# An antibody Fv against ribosomal protein uL18

A phenylalanine on a β-strand, surrounded by polar residues and loops, marked the site on bacterial large ribosomal subunit protein uL18 that an antibody Fv was modelled against. Every structure and binding effect described here was computed, not measured.

Target sequence: MNKKKRGRDRRKFRVRKKVAGSKERPRMSVFRSLNHMTVQFIDDDTGTTLAAVSTCEKDLASMKGRTACVGAKRVGELAAERAKAKGIEKVVFDRNGYRYHGRIKSLADAAREKGLQF

Starting Fv: VH: EVQLLESGGGLVQPGGSLRLSCAASGFTFSDYDMSWVRQAPGKGLEWVSAISDGGDKTYYADSVKGRFTISRDNSKNTLYLQMNSLRAEDTAVYYCAKLAMALDYWGQGTLVTVSS VL: DIQMTQSPSSLSASVGDRVTITCRASQSIGGNLNWYQQKPGKAPKLLIYAARMLQSGVPSRFSGSGSGTDFTLTISSLQPEDFATYYCQQFINSPYSTFGQGTKVEIK

Structure prediction before any mutation:
């Protein structure tokens, strides 16, 4: 019996509770692929993306350490900067089923250090 | 301009082997993960395999695991797919694709036909 | 495995129409959904990643929405060059993924 697979399925179920954002408190939604991350600030009432950061952007695609926690920290910093430039200070964090660990945690911690409340 | 050019497709008998190549240009190849996706004639898309930017991590769909091997040579800007123990259901156009958050650039594909 | 079901399988529309294509996941995938366009005889082209992020060079008439299990690709004003088959792709455990079966858009 595959204990690792079973444990992951249970964690996914427990964190599937829907999160929703508004214009006043957008949903900070974080995605990762093998070597990239994307952050969106979403107003779920209108379905509008208010701000975003992606490591696919020209300036970030060649960043050293992009695939590690150091790169995730840089993404979190930039996400907070862009959000605050749009008047966003309070968010609802949506980790999209990922564990709060590694790159996800580094990104979130950096965003908090830059002043996003969540 | 990102360009991906697949080659090595052709006609092969069941149980045979074939090696696909994908020549990459227009981007720093060693900075990006790569993937193979196939499409059987008249059918939809099926993800086949992926490899990390350094080549140290490889991933396979269950339908090809144990038979196909993905690899890359970053010094030659080339992605490979070694296909062994081919079956009729492996008949498809095979696309090479650059993997960022999604498969953001694709080659034009190379046809593999497995027929007795 | 996560199954992706698109609807409709095909549709016909006139130039200028608003076109909506849906994609449903068999379980929640958060916002881990990409959209691709494929014209006959050509390779797929990425339109939208992470449910709503428009790929560079893609016309703004394309938009994506949805989260969880239900997703929508919208073409606000259909153009002759939008005649194609559209595929959704779940990507929650990158690089593993599953595509929908496709939606063919035909222009009347």

Residues are numbered sequentially along each chain. In the starting model, light-chain N32 and A50 and heavy-chain M101 lay against that phenylalanine, target F31, while heavy-chain D33 hydrogen-bonded to target N35. Each step was compared with the parent sequence, the best design up to then, and its replacements were kept only if it scored above that parent.

## Light-chain M53S

Light-chain M53S was predicted to improve binding and was carried forward. The CDR-L2 methionine had rested against target Q40 and A52. Serine gave up that packing for a hydrogen bond to Q40, suggesting that a small hydroxyl group suited the glutamine's amide better. Elsewhere, light-chain I92 gained contact with target F13.

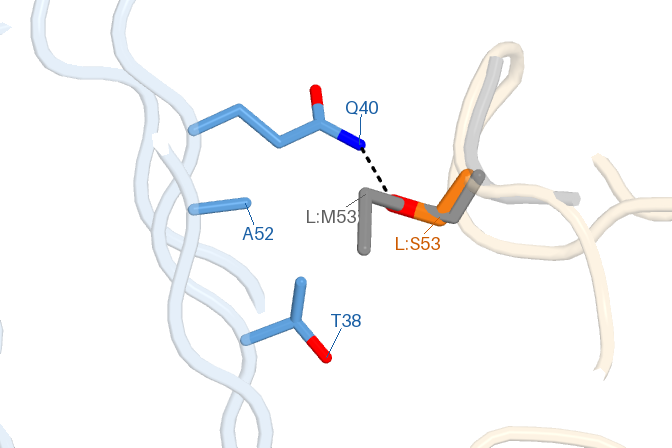
Light-chain M53S near target T38, Q40 and A52, with the old side chain gray, the new one orange and target residues blue. Here and below, any dashes link polar atoms that lie close in one sampled model; the text counts only contacts that most of the models share.

## Heavy-chain D53E and light-chain G30Y/Y49W

Heavy-chain D53E with light-chain G30Y/Y49W scored above the parent sequence and replaced it. In CDR-H2, aspartate had only grazed target N35, whereas the longer glutamate lay against it and formed a salt bridge with target R66. In CDR-L1, tyrosine covered target N96 and G97, where glycine had offered almost nothing. The framework tryptophan kept the old tyrosine's contact with target T38 but lost its packing and hydrogen bond with S54. The gain could not be assigned to any one replacement.

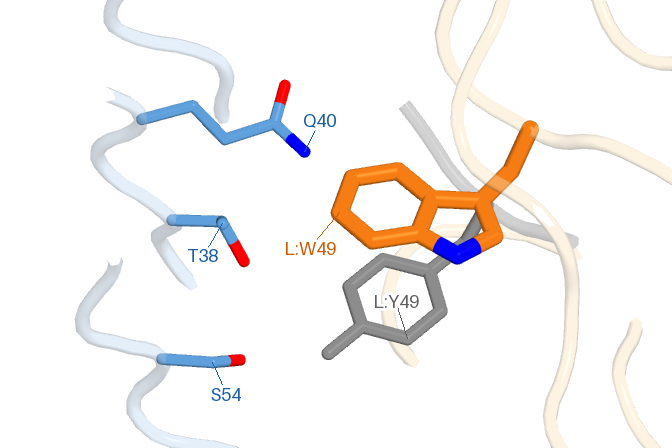
Light-chain Y49W beside target T38, Q40 and S54.

## Heavy-chain D33R

Heavy-chain D33R was predicted to impair binding severely. The CDR-H1 aspartate had nestled against target L34 and N35, hydrogen-bonding to both the backbone and side chain of N35. The arginine variant could not be placed reliably on the target. A long, positive side chain was probably a poor substitute for a compact hydrogen-bond acceptor.

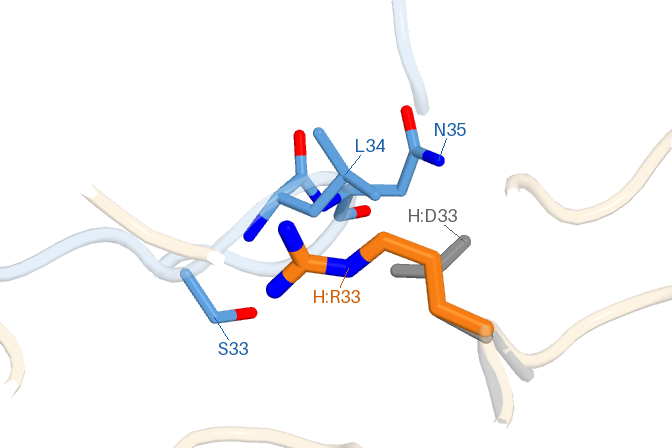
Heavy-chain D33R laid onto the earlier design's pose, with target S33, L34 and N35.

## Heavy-chain E53H

Heavy-chain E53H gave a much poorer predicted binder. Histidine stayed against target N35 and added a hydrogen bond to it, but the salt bridge with target R66 disappeared. The charge pair was apparently worth more than the new neutral bond.

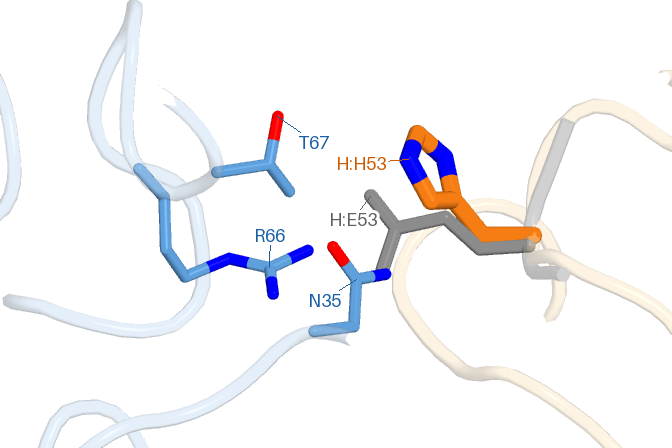
Heavy-chain E53H with target N35, R66 and T67.

## Heavy-chain Y32F and light-chain A50L/S94R

Heavy-chain Y32F with light-chain A50L/S94R scored far below the parent sequence. The tyrosine had leaned on target H36 and the alanine on target F31, while the CDR-L3 serine had touched target S33 and hydrogen-bonded to the L34 backbone. Enlarging two small residues may have crowded the interface, but with no dependable model of the complex the cause remained open.

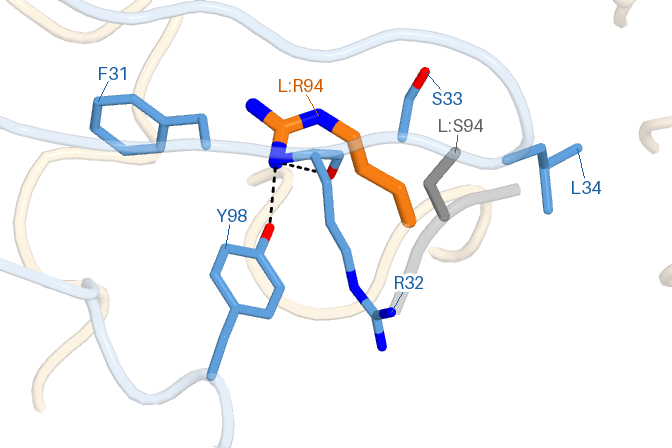
Light-chain S94R near target F31, R32, S33, L34 and Y98.

## Light-chain Y30H

Light-chain Y30H was predicted to impair binding. Histidine met target N96 and G97 just as tyrosine had, so the contacts did not explain the loss. Its smaller, more polar ring may have covered this loop less effectively.

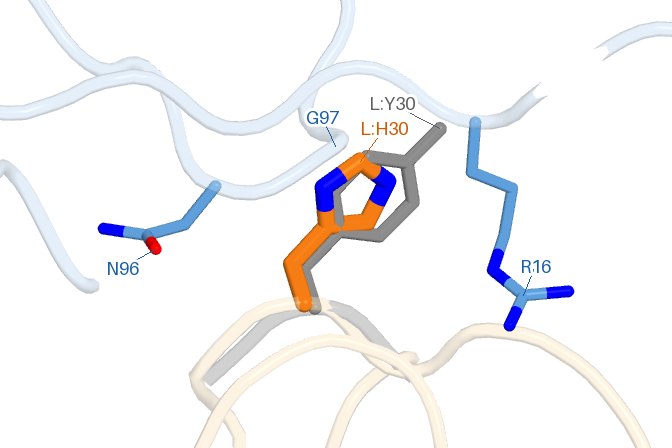
Light-chain Y30H with target R16, N96 and G97.

## Light-chain A50L

On its own, light-chain A50L was a far poorer predicted binder. Leucine kept alanine's contact with target F31 and reached T38 as well. However, heavy-chain D31 and D33 and light-chain N32 lost hydrogen bonds to the target backbone at H36, N35 and N96, respectively. The extra bulk in CDR-L2 seemed to shift the fit across both chains.

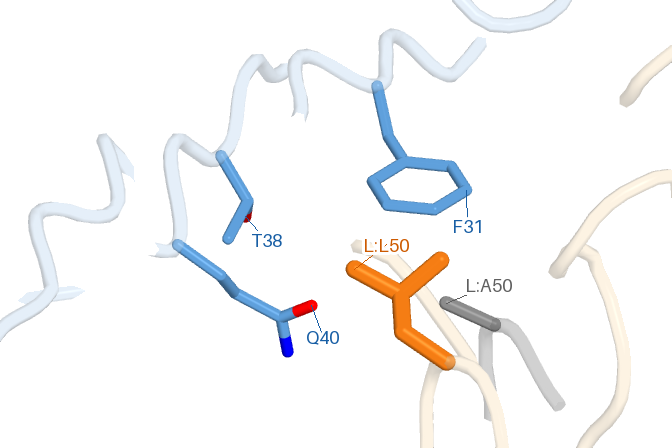
Light-chain A50L beside target F31, T38 and Q40.

## Heavy-chain E53Q/A100Q and light-chain N32V

Heavy-chain E53Q/A100Q with light-chain N32V fell far below the parent sequence in predicted binding. Q53 reduced the salt bridge with target R66 to a hydrogen bond. Q100, in CDR-H3, preserved the backbone bond to target S33 and added contact with C56. Valine, lacking a polar side chain, lost asparagine's hydrogen bonds to target Y98 and the N96 backbone, along with its contact with F31. Either polar loss could have contributed.

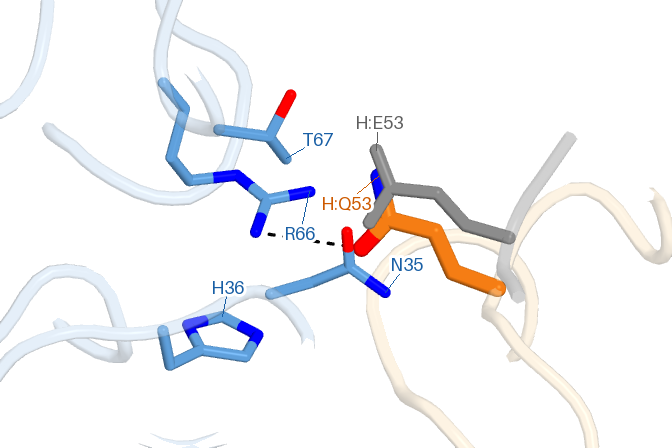
Heavy-chain E53Q with target N35, H36, R66 and T67.

## Heavy-chain D33E/Y59F and light-chain Y30S

Heavy-chain D33E/Y59F with light-chain Y30S was predicted to impair binding greatly, and its position on the target was uncertain. The replacements lengthened the acid that had bonded to target N35, took the hydroxyl from a ring touching target L34, and removed the ring over target N96 and G97. Their separate effects were unknown.

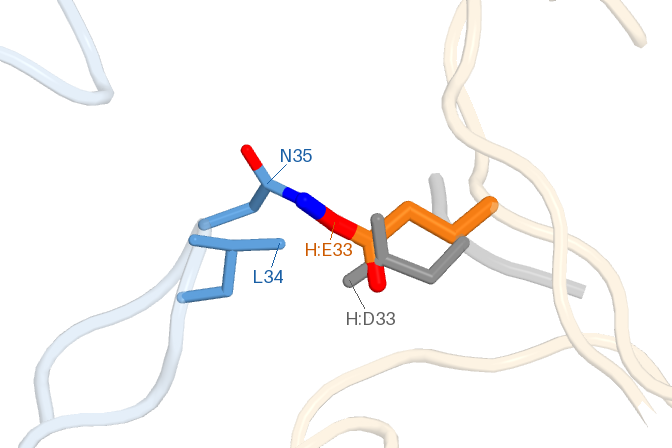
Heavy-chain D33E next to target L34 and N35.

## Light-chain N32K

Light-chain N32K scored far below the parent sequence. Lysine still touched target F31 and bonded to the N96 backbone, but it lay against Y98 without asparagine's hydrogen bond. Heavy-chain D33 and light-chain S94 also lost their bonds to the target backbone at N35 and L34. A short, neutral amide appeared to fit this space better.

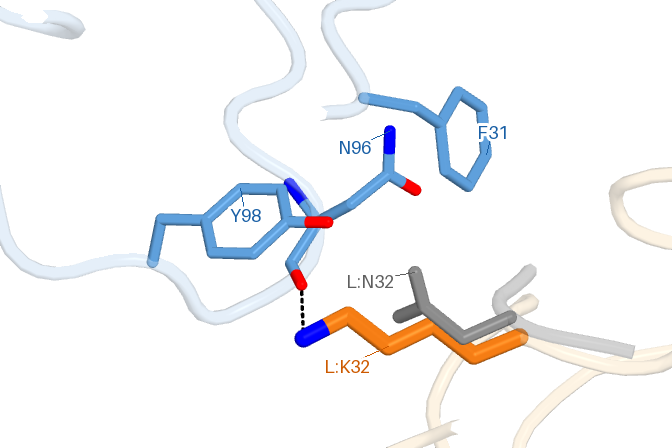
Light-chain N32K among target F31, N96 and Y98.

## Light-chain S53Y

Light-chain S53Y made a much poorer predicted binder. Tyrosine retained a hydrogen bond to target Q40 and added packing against Q40 and I42, so the contacts gave no clear reason. Since serine had also outperformed methionine, the position probably favored a small side chain.

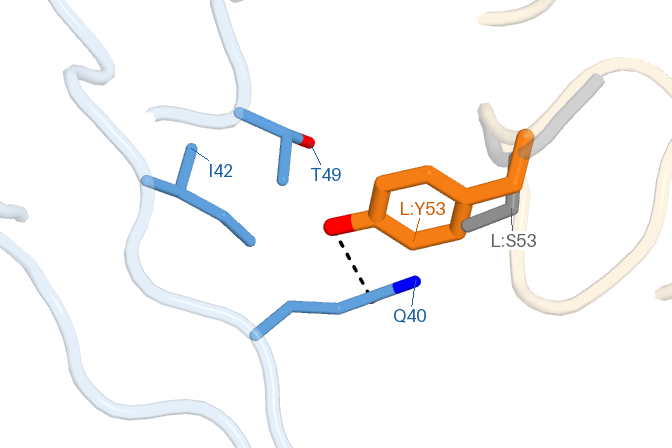
Light-chain S53Y with target Q40, I42 and T49.

## Heavy-chain S52N

Heavy-chain S52N was predicted to impair binding sharply. Both side chains only skimmed target L34 and N35, yet heavy-chain D33 and light-chain S94 lost their hydrogen bonds to that loop's backbone. The CDR-H2 serine may have mattered by leaving its neighbors room.

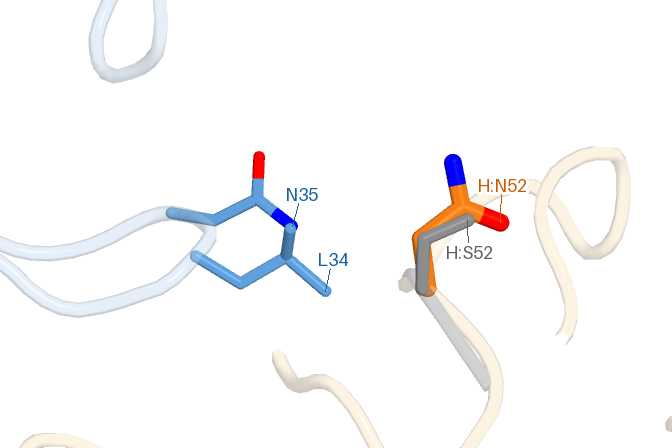
Heavy-chain S52N near target L34 and N35.

## Heavy-chain E53W

Heavy-chain E53W scored far below the parent sequence. Tryptophan hydrogen-bonded to target N35 and spread over N35 and T67, but the R66 salt bridge was gone, as was the bond from heavy-chain D31 to target H36. As with histidine, a ring did not seem to compensate for the missing charge.

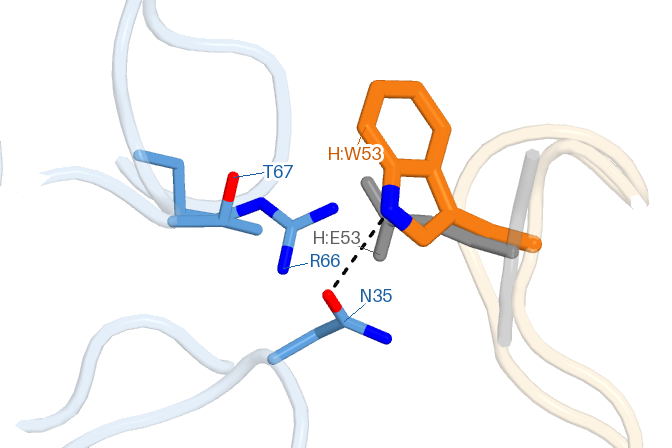
Heavy-chain E53W with target N35, R66 and T67.

## Light-chain W49A

Light-chain W49A was a far poorer predicted binder. Alanine left target T38 and only brushed Q40, and hydrogen bonds to target H36 and L34 were lost elsewhere. The large framework ring, whether tyrosine or tryptophan, had probably helped support the interface at T38.

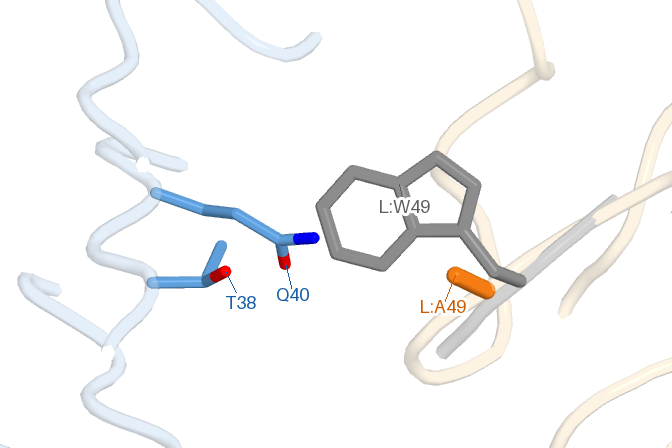
Light-chain W49A beside target T38 and Q40.

## Light-chain G31S

Light-chain G31S was predicted to improve binding and entered the parent sequence. Glycine had made only marginal contact with target F31 and N96. Serine settled against the F31 ring, and light-chain F91 gained contact with target S33. The small addition plausibly filled a gap without crowding.

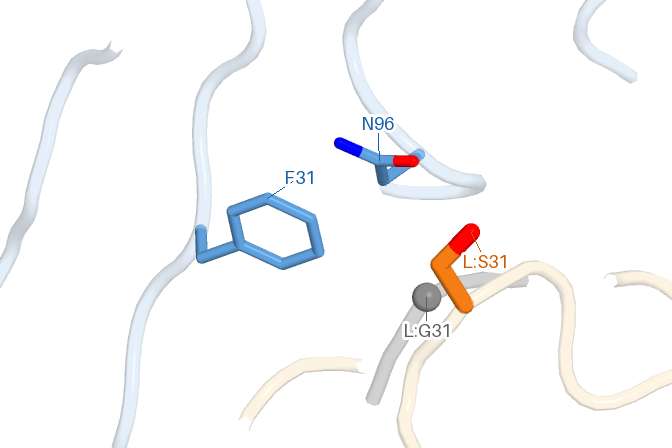
Light-chain G31S with target F31 and N96.

## Heavy-chain M101F and light-chain S31N/Y96D

Heavy-chain M101F with light-chain S31N/Y96D scored far below the new parent sequence. Phenylalanine touched the same target residues as the CDR-H3 methionine: F31, R32, H36, M37, T38 and C56. Asparagine traded serine's contact with target F31 for a hydrogen bond to N96, and light-chain position 96 had no lasting target contact in either form. Light-chain F91 and S94 lost contact with target S33, hinting at a disturbed fit whose source was not isolated.

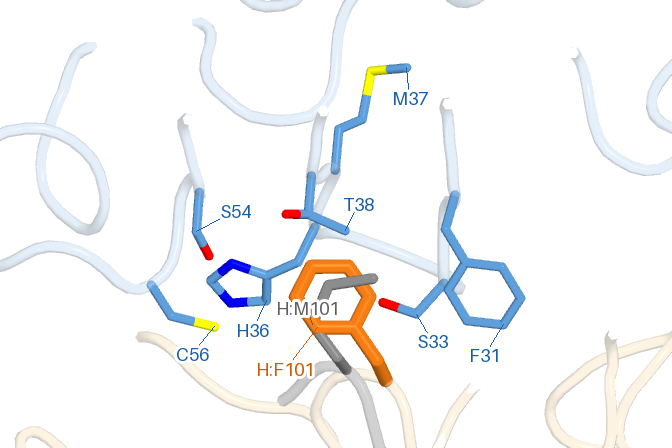
Heavy-chain M101F among target F31, S33, H36, M37, T38, S54 and C56.

## The resulting design

The best design combined heavy-chain D53E with light-chain G30Y/G31S/Y49W/M53S. It was a far better predicted binder than the starting Fv, with a confidently modelled interface.

Final Fv: VH: EVQLLESGGGLVQPGGSLRLSCAASGFTFSDYDMSWVRQAPGKGLEWVSAISEGGDKTYYADSVKGRFTISRDNSKNTLYLQMNSLRAEDTAVYYCAKLAMALDYWGQGTLVTVSS VL: DIQMTQSPSSLSASVGDRVTITCRASQSIYSNLNWYQQKPGKAPKLLIWAARSLQSGVPSRFSGSGSGTDFTLTISSLQPEDFATYYCQQFINSPYSTFGQGTKVEIK

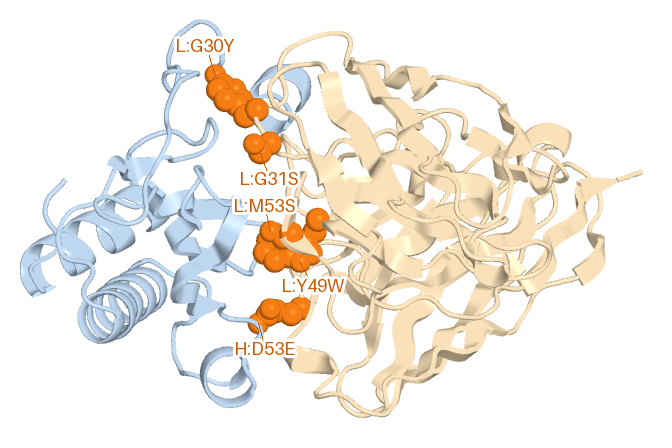
The final complex, with the target pale blue, the binder pale orange and side chains that differ from the start as orange spheres.

## What the target favored

Around target F31, the predictions favored small side chains at light-chain positions 31 and 50, serine and alanine. Heavy-chain M101 made broad contact there in the best design, although it was never varied alone. Aromatic bulk was favored at light-chain Y30, over target N96 and G97, and at light-chain W49, against T38.

The preferred polar partners were heavy-chain E53 for target R66, heavy-chain D33 for N35, light-chain N32 for N96 and Y98, and light-chain S53 for Q40.

The predictions argued against removing the charge at heavy-chain position 53, placing long basic residues at heavy-chain 33 or light-chain 32, and enlarging heavy-chain S52 or light-chain A50 and S53. Added contacts were generally a poor trade when hydrogen bonds to the target's L34–H36 backbone were lost.